Stepwise mutation of a minibinder against an NrtR winged helix protein

The target was the NrtR DNA-binding winged helix domain-containing protein from Micrococcales.

Target sequence: MLSVAHITAPPQERLTDIDHDLIVAEAVAALRREYAEHPDPARLLGESFTVLDLHRTHVAIDPTTAHKDAFRRAMLQQLVETDQMELGIVGKPAKLFRRA

Starting binder sequence: MASKFFSKDEKALPQKIIKAAYKLLAKALGGSPDDKTIKEAKEGLKGFEKELEKNFKEIAKEE

Folding the sequences together gives this model.
Amino acid sequence: MLSVAHITAPPQERLTDIDHDLIVAEAVAALRREYAEHPDPARLLGESFTVLDLHRTHVAIDPTTAHKDAFRRAMLQQLVETDQMELGIVGKPAKLFRRA
Amino acid sequence: MASKFFSKDEKALPQKIIKAAYKLLAKALGGSPDDKTIKEAKEGLKGFEKELEKNFKEIAKEE
């Protein structure tokens, strides 16, 4: 009295036998989606930052991040200029921004 | 300033990103995963941590 249809494993406890590689990939993809949609959502740069530093942080997390000019245009609606400037390495000032 | 996010805690930047990934992982797991599952997922993120270290090094060299 044996049927192949009864070989199905019982339902597992939540997450104990889940493929951890898939879960990790899902978490990484979710993080990268957050960075594609919002400027530095994990707040790695603190309260204010230049667009150059913002872009570099985004590229480090997600290599598919748009080139700097397109990235600036995409994020600008979520950024507010501050009254402050930061001197670059070559002495050229760069505007500091904060998240809207 | 190419290295502004490479302060004295520059080793902590990949860890901060991994911590953010852990928070998103907890949301994906449906709110209350047990500690064993979280620990195993954190070990799986070590590959991502290595990728982050490589990417940050490449960006620092480019500028």

All structures and changes in binding described here were computed, and none was checked by experiment.

The first step combined p.Ala41Phe and p.Phe48Asp in the binder's second helix. Ala41 had grazed target Val24, while Phe48 had rested against target Val28 and Leu31. The variant was predicted to associate less readily than the starting design, which remained the baseline. No reliable pose emerged. Placing a carboxylate against hydrocarbon side chains was a plausible cause, since burying an unpaired charge is costly, but this step could not separate the two mutations.

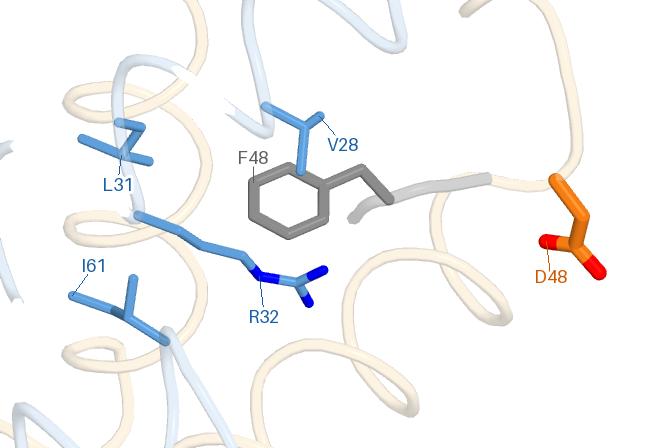
Mutation p.Phe48Asp laid onto the earlier pose near target Val28, Leu31, Arg32 and Ile61, with the old side chain gray, the new one orange and target residues blue. In every panel, a dashed line is a polar contact in that particular model; the text counts only contacts that most of the models share.

Step 2 made p.Phe56Leu, further along the same helix, where the phenylalanine had touched target Ala60. The predicted effect on affinity was beneficial, and the variant became the baseline. Leucine kept the Ala60 contact, although binder Lys16 lost its contact with target Leu44. A smaller, more flexible hydrophobic group may have fitted better here, but the contacts alone did not explain the gain.

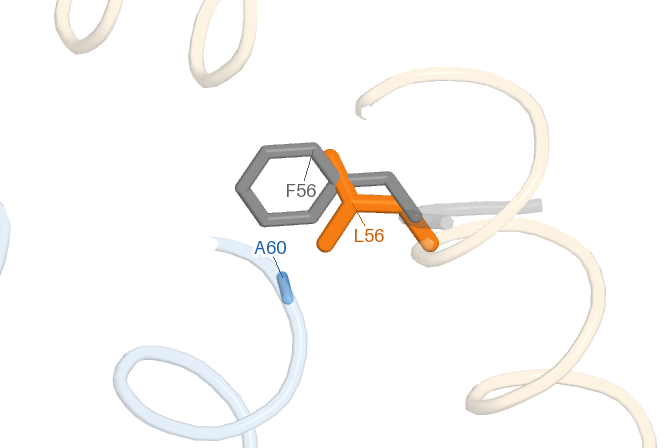
Mutation p.Phe56Leu beside target Ala60.

Step 3 tried p.Ala41Phe alone, replacing the methyl group that had only brushed target Val24. The computed verdict was roughly neutral, so the baseline stood. The ring reached target His20, Ile23 and Val24, while binder Leu29 lost contact with Ile23, and these changes may have offset each other. Since Phe41 was tolerated, p.Phe48Asp became the likelier culprit in the first step.

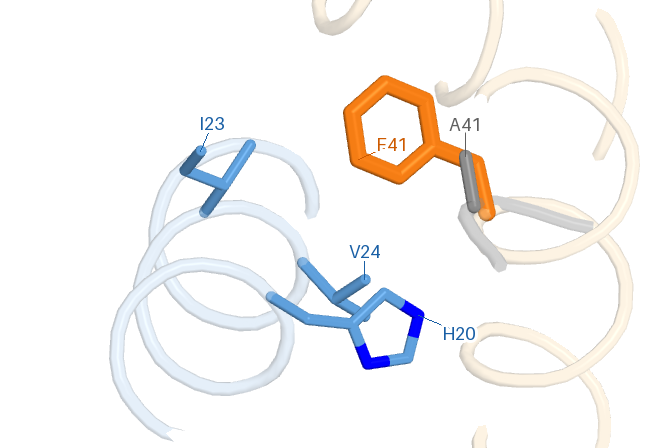
Mutation p.Ala41Phe with target His20, Ile23 and Val24.

Step 4 paired p.Lys4Tyr with p.Leu24Ile. Lys4, in the binder's opening loop, had lain at the edge of contact with target Glu86, and Leu24, in the first helix, had met target Ala30 and Leu31. The effect on binding was predicted to be favorable, and both mutations entered the baseline. Tyr4 made no lasting contact, whereas Ile24 kept the old partners and added target Ala27. Binder Leu13 moved from target Leu44 to Thr57, and binder Ile59 left target Ala60. Isoleucine's branch near the backbone may have suited the surface formed by the small alanines, though its contribution was not isolated.

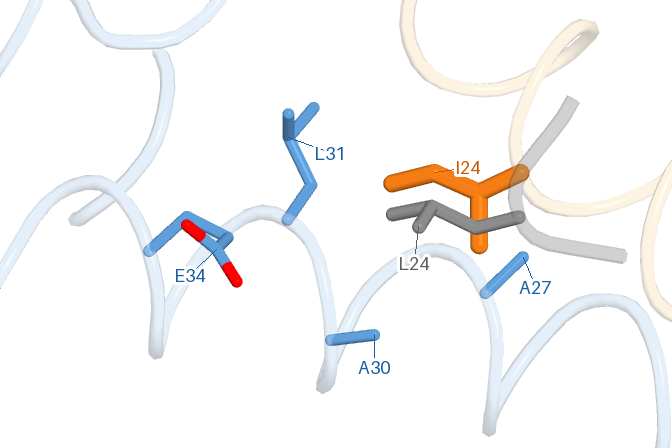
Mutation p.Leu24Ile with target Ala27, Ala30, Leu31 and Glu34.

Step 5 introduced p.Ala20Ser in the first helix, where alanine had lightly touched target Leu31, Ala42 and Leu44. This mutation was predicted to hinder binding severely and was dropped. The variant could not be placed on the target with confidence. Serine adds only a hydroxyl, but that group probably lacked a hydrogen-bond partner among these nonpolar neighbors, and serine also favors helices less than alanine does. Light contact did not mean that a position was free to vary.

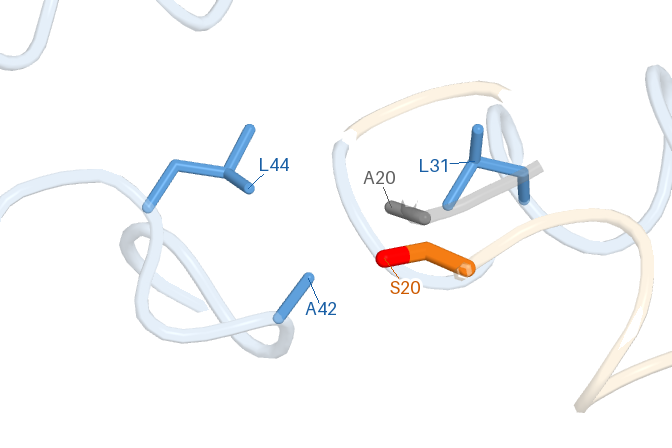
Mutation p.Ala20Ser near target Leu31, Ala42 and Leu44.

Step 6 combined p.Thr37Asp and p.Ala41Phe, a turn apart in the second helix. Neither old residue held a steady target contact in the baseline. The variant was modelled as affinity-enhancing and became the new baseline. In a shifted pose, Asp37 hydrogen-bonded to target His20, and Phe41 lay against His20 and Val24. Binder Ile24 lost target Ala30, and binder Leu29 lost target Ile23. Phe41 alone had been neutral on an earlier baseline, so the gain may have come from the aspartate or from both residues holding the histidine together.

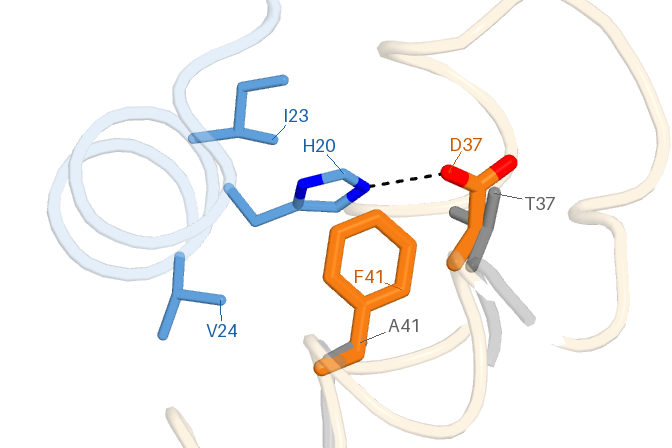
Mutations p.Thr37Asp and p.Ala41Phe with target His20, Ile23 and Val24, the old binder laid onto the new pose.

Step 7 made p.Gly30Ala and p.Leu52His. Gly30, in the loop between the binder's helices, had no regular target partner, and Leu52, in the second helix, had skimmed target Ala60 and Ile61. The variant was predicted to associate far less readily than the baseline and was set aside. It gave no dependable pose. Glycine allows turn geometries that strain other residues, and histidine brings polar atoms to a hydrophobic spot, so either mutation could have been responsible.

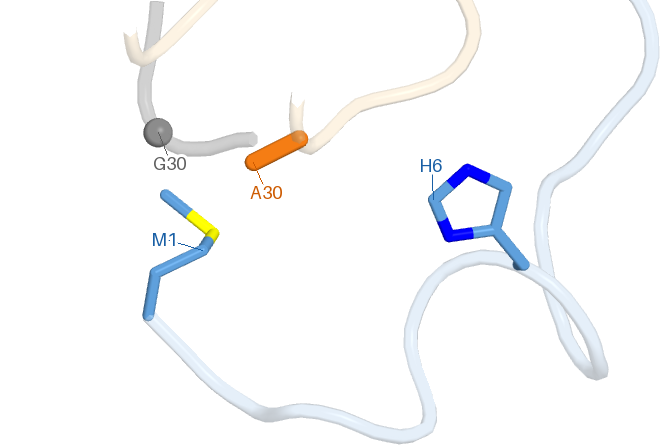
Mutation p.Gly30Ala laid onto the earlier pose, with target Met1 and His6.

Step 8 tested p.Phe41His, exchanging the ring that had covered target His20 and Val24. The computed effect on affinity was strongly detrimental, and Phe41 stayed. The pose moved, leaving His41 only marginally in touch with target His20. Binder Asp37 lost its hydrogen bond to that histidine, Glu40 lost its contact with it, and Leu25 left target Val24. New contacts from binder Phe6, Ile24 and Ile59 to target Arg56, Ala30 and Ala60, respectively, did not compensate. Since alanine and phenylalanine had both been tolerated, the likely problem was imidazole's polarity beside a hydrophobic surface.

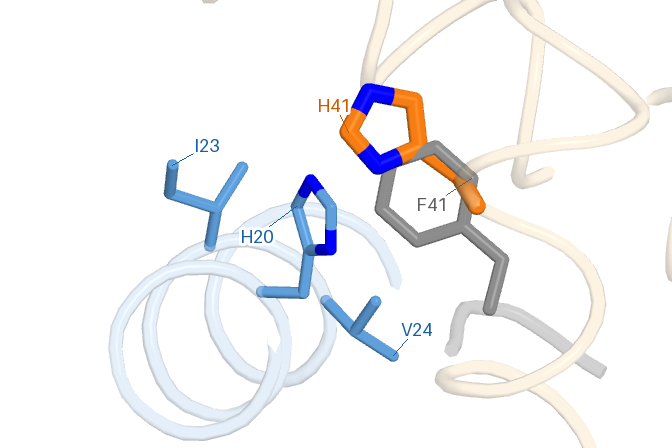
Mutation p.Phe41His with target His20, Ile23 and Val24.

Step 9 joined p.Leu52Glu to p.Glu63Asp. Leu52 had sat just within reach of target Ala60 and Ile61, and Glu63, the binder's terminal residue, had formed a salt bridge with target Lys68 in this baseline. The predicted verdict was strongly unfavorable, and neither mutation was kept. No convincing complex was obtained. Aspartate preserved the terminal charge with a shorter reach, whereas glutamate put a charge in a nonpolar setting, making position 52 the more likely source of trouble.

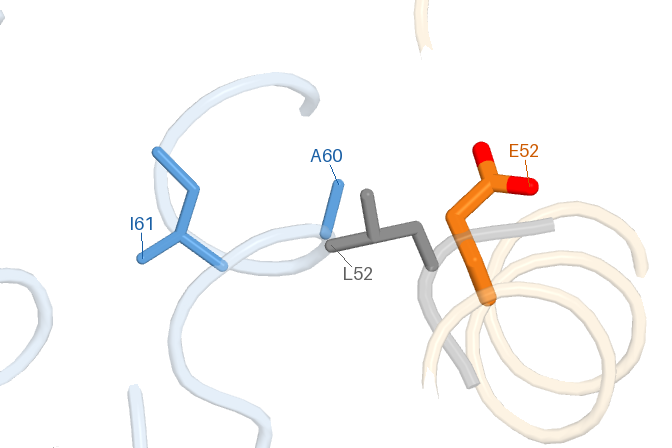
Mutation p.Leu52Glu laid onto the earlier pose near target Ala60 and Ile61.

Step 10 combined p.Leu45Glu and p.Phe48Ala in the middle of the second helix. Leu45 had contacted target Val24, and Phe48 had spread across target Val28, Leu31 and Arg32. The modelled effect on binding was highly unfavorable, leaving the baseline unchanged. The binder's placement became uncertain. One mutation brought a charge to the target's hydrophobic helix face and the other removed a large ring from it, so both could have weakened the central packing.

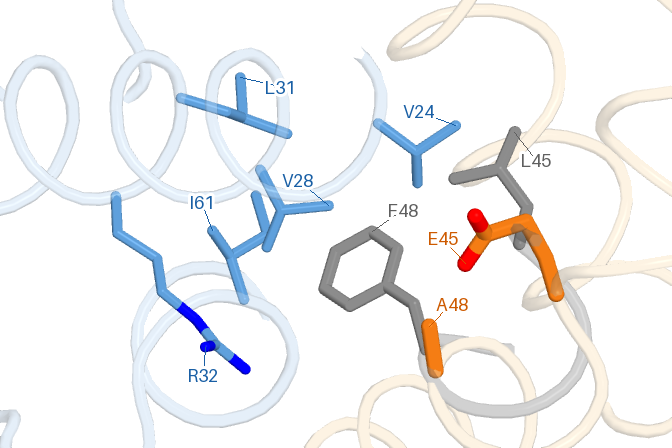
Mutations p.Leu45Glu and p.Phe48Ala laid onto the earlier pose, with target Val24, Val28, Leu31, Arg32 and Ile61.

Step 11 made p.Glu40Lys and p.Glu62Gln, both in the second helix. Glu40 had leaned on target His20, while Glu62 had no persistent contact. The pair was predicted to help binding and was carried forward. The pose shifted, and Lys40 formed a salt bridge with target Asp17 while still touching His20. Gln62 remained unengaged. Binder Ile24 regained target Ala30, and binder Asn55 lost a hydrogen bond to the backbone of target Val59. Reversing the charge near Asp17 was the most natural explanation, although neither mutation was tried alone.

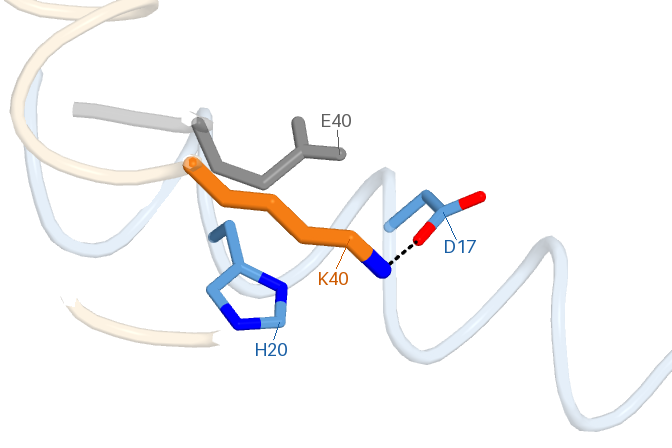
Mutation p.Glu40Lys with target Asp17 and His20.

Step 12 paired p.Leu52Pro with p.Glu63Gln. Leu52 had still been in light contact with target Ala60 and Ile61, and Glu63 had now been salt-bridged to target Arg56. The variant was computed to be sharply affinity-lowering and was discarded. It yielded no trustworthy pose. Proline lacks the amide hydrogen needed within a helix, and glutamine cannot form a salt bridge. Every replacement of Leu52 had fared badly, suggesting a need for a helix-compatible hydrophobic residue, but each had come with another mutation.

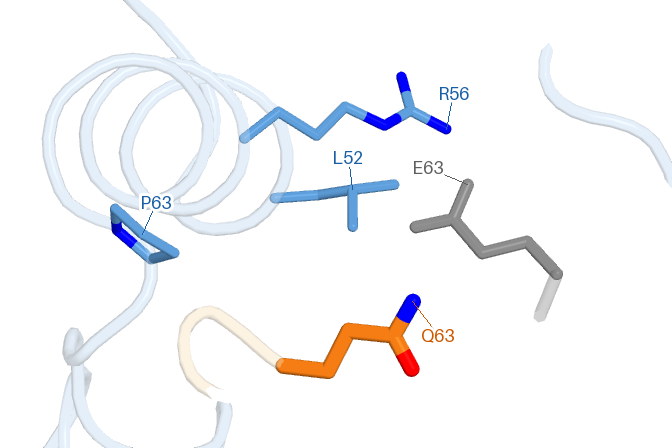
Mutation p.Glu63Gln laid onto the earlier pose, with target Leu52, Arg56 and Pro63.

Step 13 introduced p.Ala2Met and p.Leu29Met. Ala2, in the opening loop, had no stable target contact, and Leu29, at the end of the first helix, had just reached target Ile23. The variant was expected to associate about as readily as the baseline, which was retained. Met2 found no steady partner, while Met29 settled against target Leu15 and Ile23. The flexible methionine appeared to suit this nonpolar edge, but the extra contact brought no clear gain.

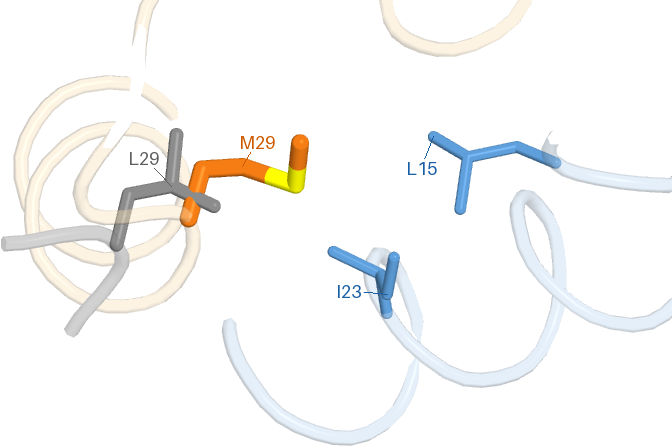
Mutation p.Leu29Met with target Leu15 and Ile23.

Step 14 combined p.Ala2Ile and p.Ile17Leu. Ala2 had remained without a partner, whereas Ile17, in the first helix, had nestled against target Leu44 and Ile61. The predicted effect on affinity was severely detrimental, so both were dropped. No well-defined pose resulted. Position 2 had accepted methionine, which cast suspicion on position 17. Leucine matches isoleucine in size but branches at a different carbon, and this site may have depended on that shape.

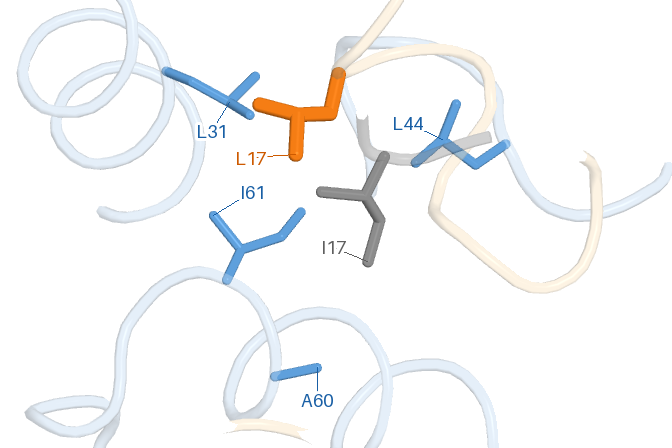
Mutation p.Ile17Leu laid onto the earlier pose, with target Leu31, Leu44, Ala60 and Ile61.

Step 15 made p.Tyr4Ile and p.Glu51Asp. Tyr4 had held no consistent target contact, and Glu51, in the second helix, had formed a salt bridge with target Arg32. The computed verdict was about neutral, and the baseline stayed. Ile4 was also unengaged, and the shorter Asp51 scarcely reached Arg32. Binder Asn55 gained packing and a backbone hydrogen bond with target Val59, while binder Ile59 lost target Arg56. The salt bridge may have been worth little, or the new contacts may have covered its loss.

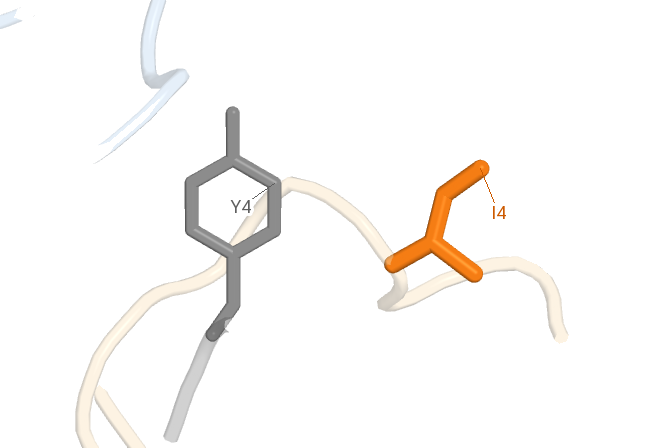
Mutation p.Tyr4Ile, with the old binder laid onto the new pose and no target residue close enough to draw.

Step 16 paired p.Ala21Arg with p.Ile24Leu in the first helix. Ala21 had lain close to target Ala27 and Leu31 with little contact, and Ile24 had touched target Ala27, Ala30 and Leu31. The effect on binding was predicted to be very unfavorable, and the baseline was kept. The variant had no credible pose. Leu24 had been compatible with the starting complex, so the likelier cause was a long, charged arginine crowded into a space that had held a methyl group.

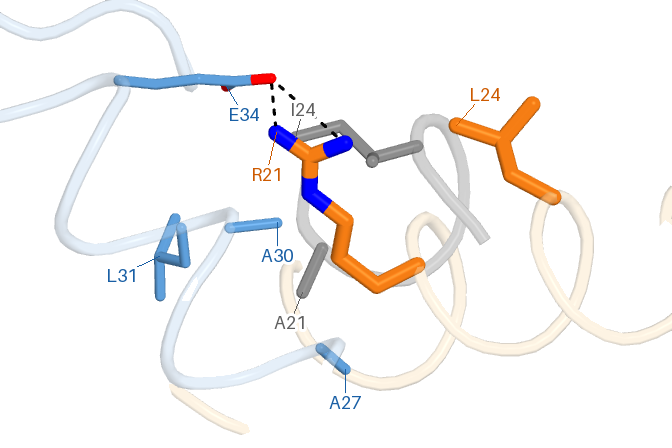
Mutations p.Ala21Arg and p.Ile24Leu with target Ala27, Ala30, Leu31 and Glu34.

The best design overall came from step 11 and carried p.Lys4Tyr, p.Leu24Ile, p.Thr37Asp, p.Glu40Lys, p.Ala41Phe, p.Phe56Leu and p.Glu62Gln. It was predicted to bind far better than the starting design, with a confidently modelled interface.

Final binder sequence: MASYFFSKDEKALPQKIIKAAYKILAKALGGSPDDKDIKKFKEGLKGFEKELEKNLKEIAKQE

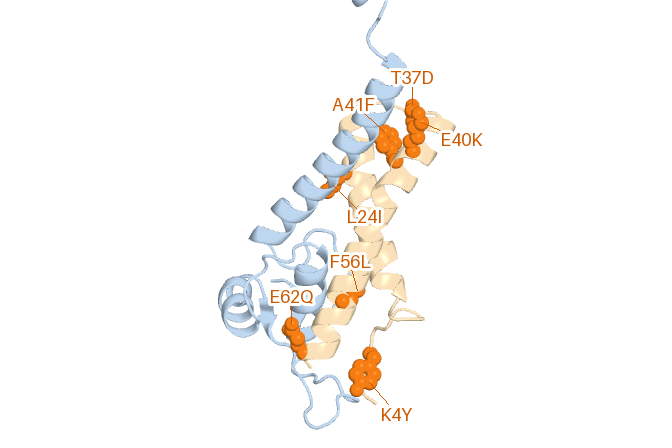
The whole final complex, with the target pale blue, the binder pale orange and side chains that differ from the start as orange spheres.

The predictions favored a hydrophobic center with matched polar groups around it. Binder Ile24, Leu25, Phe41, Leu45 and Phe48 covered the target helix face made of Ile23, Val24, Ala27, Val28, Ala30 and Leu31. Binder Ile17 fitted against target Leu44 and Ile61, and leucine was preferred to phenylalanine at binder position 56, beside target Ala60. Small nonpolar residues suited binder positions 20 and 21.

At one end, the models favored binder Asp37 and Phe41 around target His20, with binder Lys40 facing target Asp17. Toward the other end, binder Asn55 hydrogen-bonded to the backbone of target Ala60, and binder Glu51 and Glu63 paired with target Arg32 and Arg56, although the value of these bonds was not established. Binder positions 2, 4 and 29 appeared to allow some variation.

The clearest things to avoid, according to the predictions, were serine at binder position 20 and histidine at 41. Paired mutations also argued, less directly, against charges at binder positions 21, 45, 48 and 52, loss of the Phe48 ring, histidine or proline at 52, and reshaping Ile17.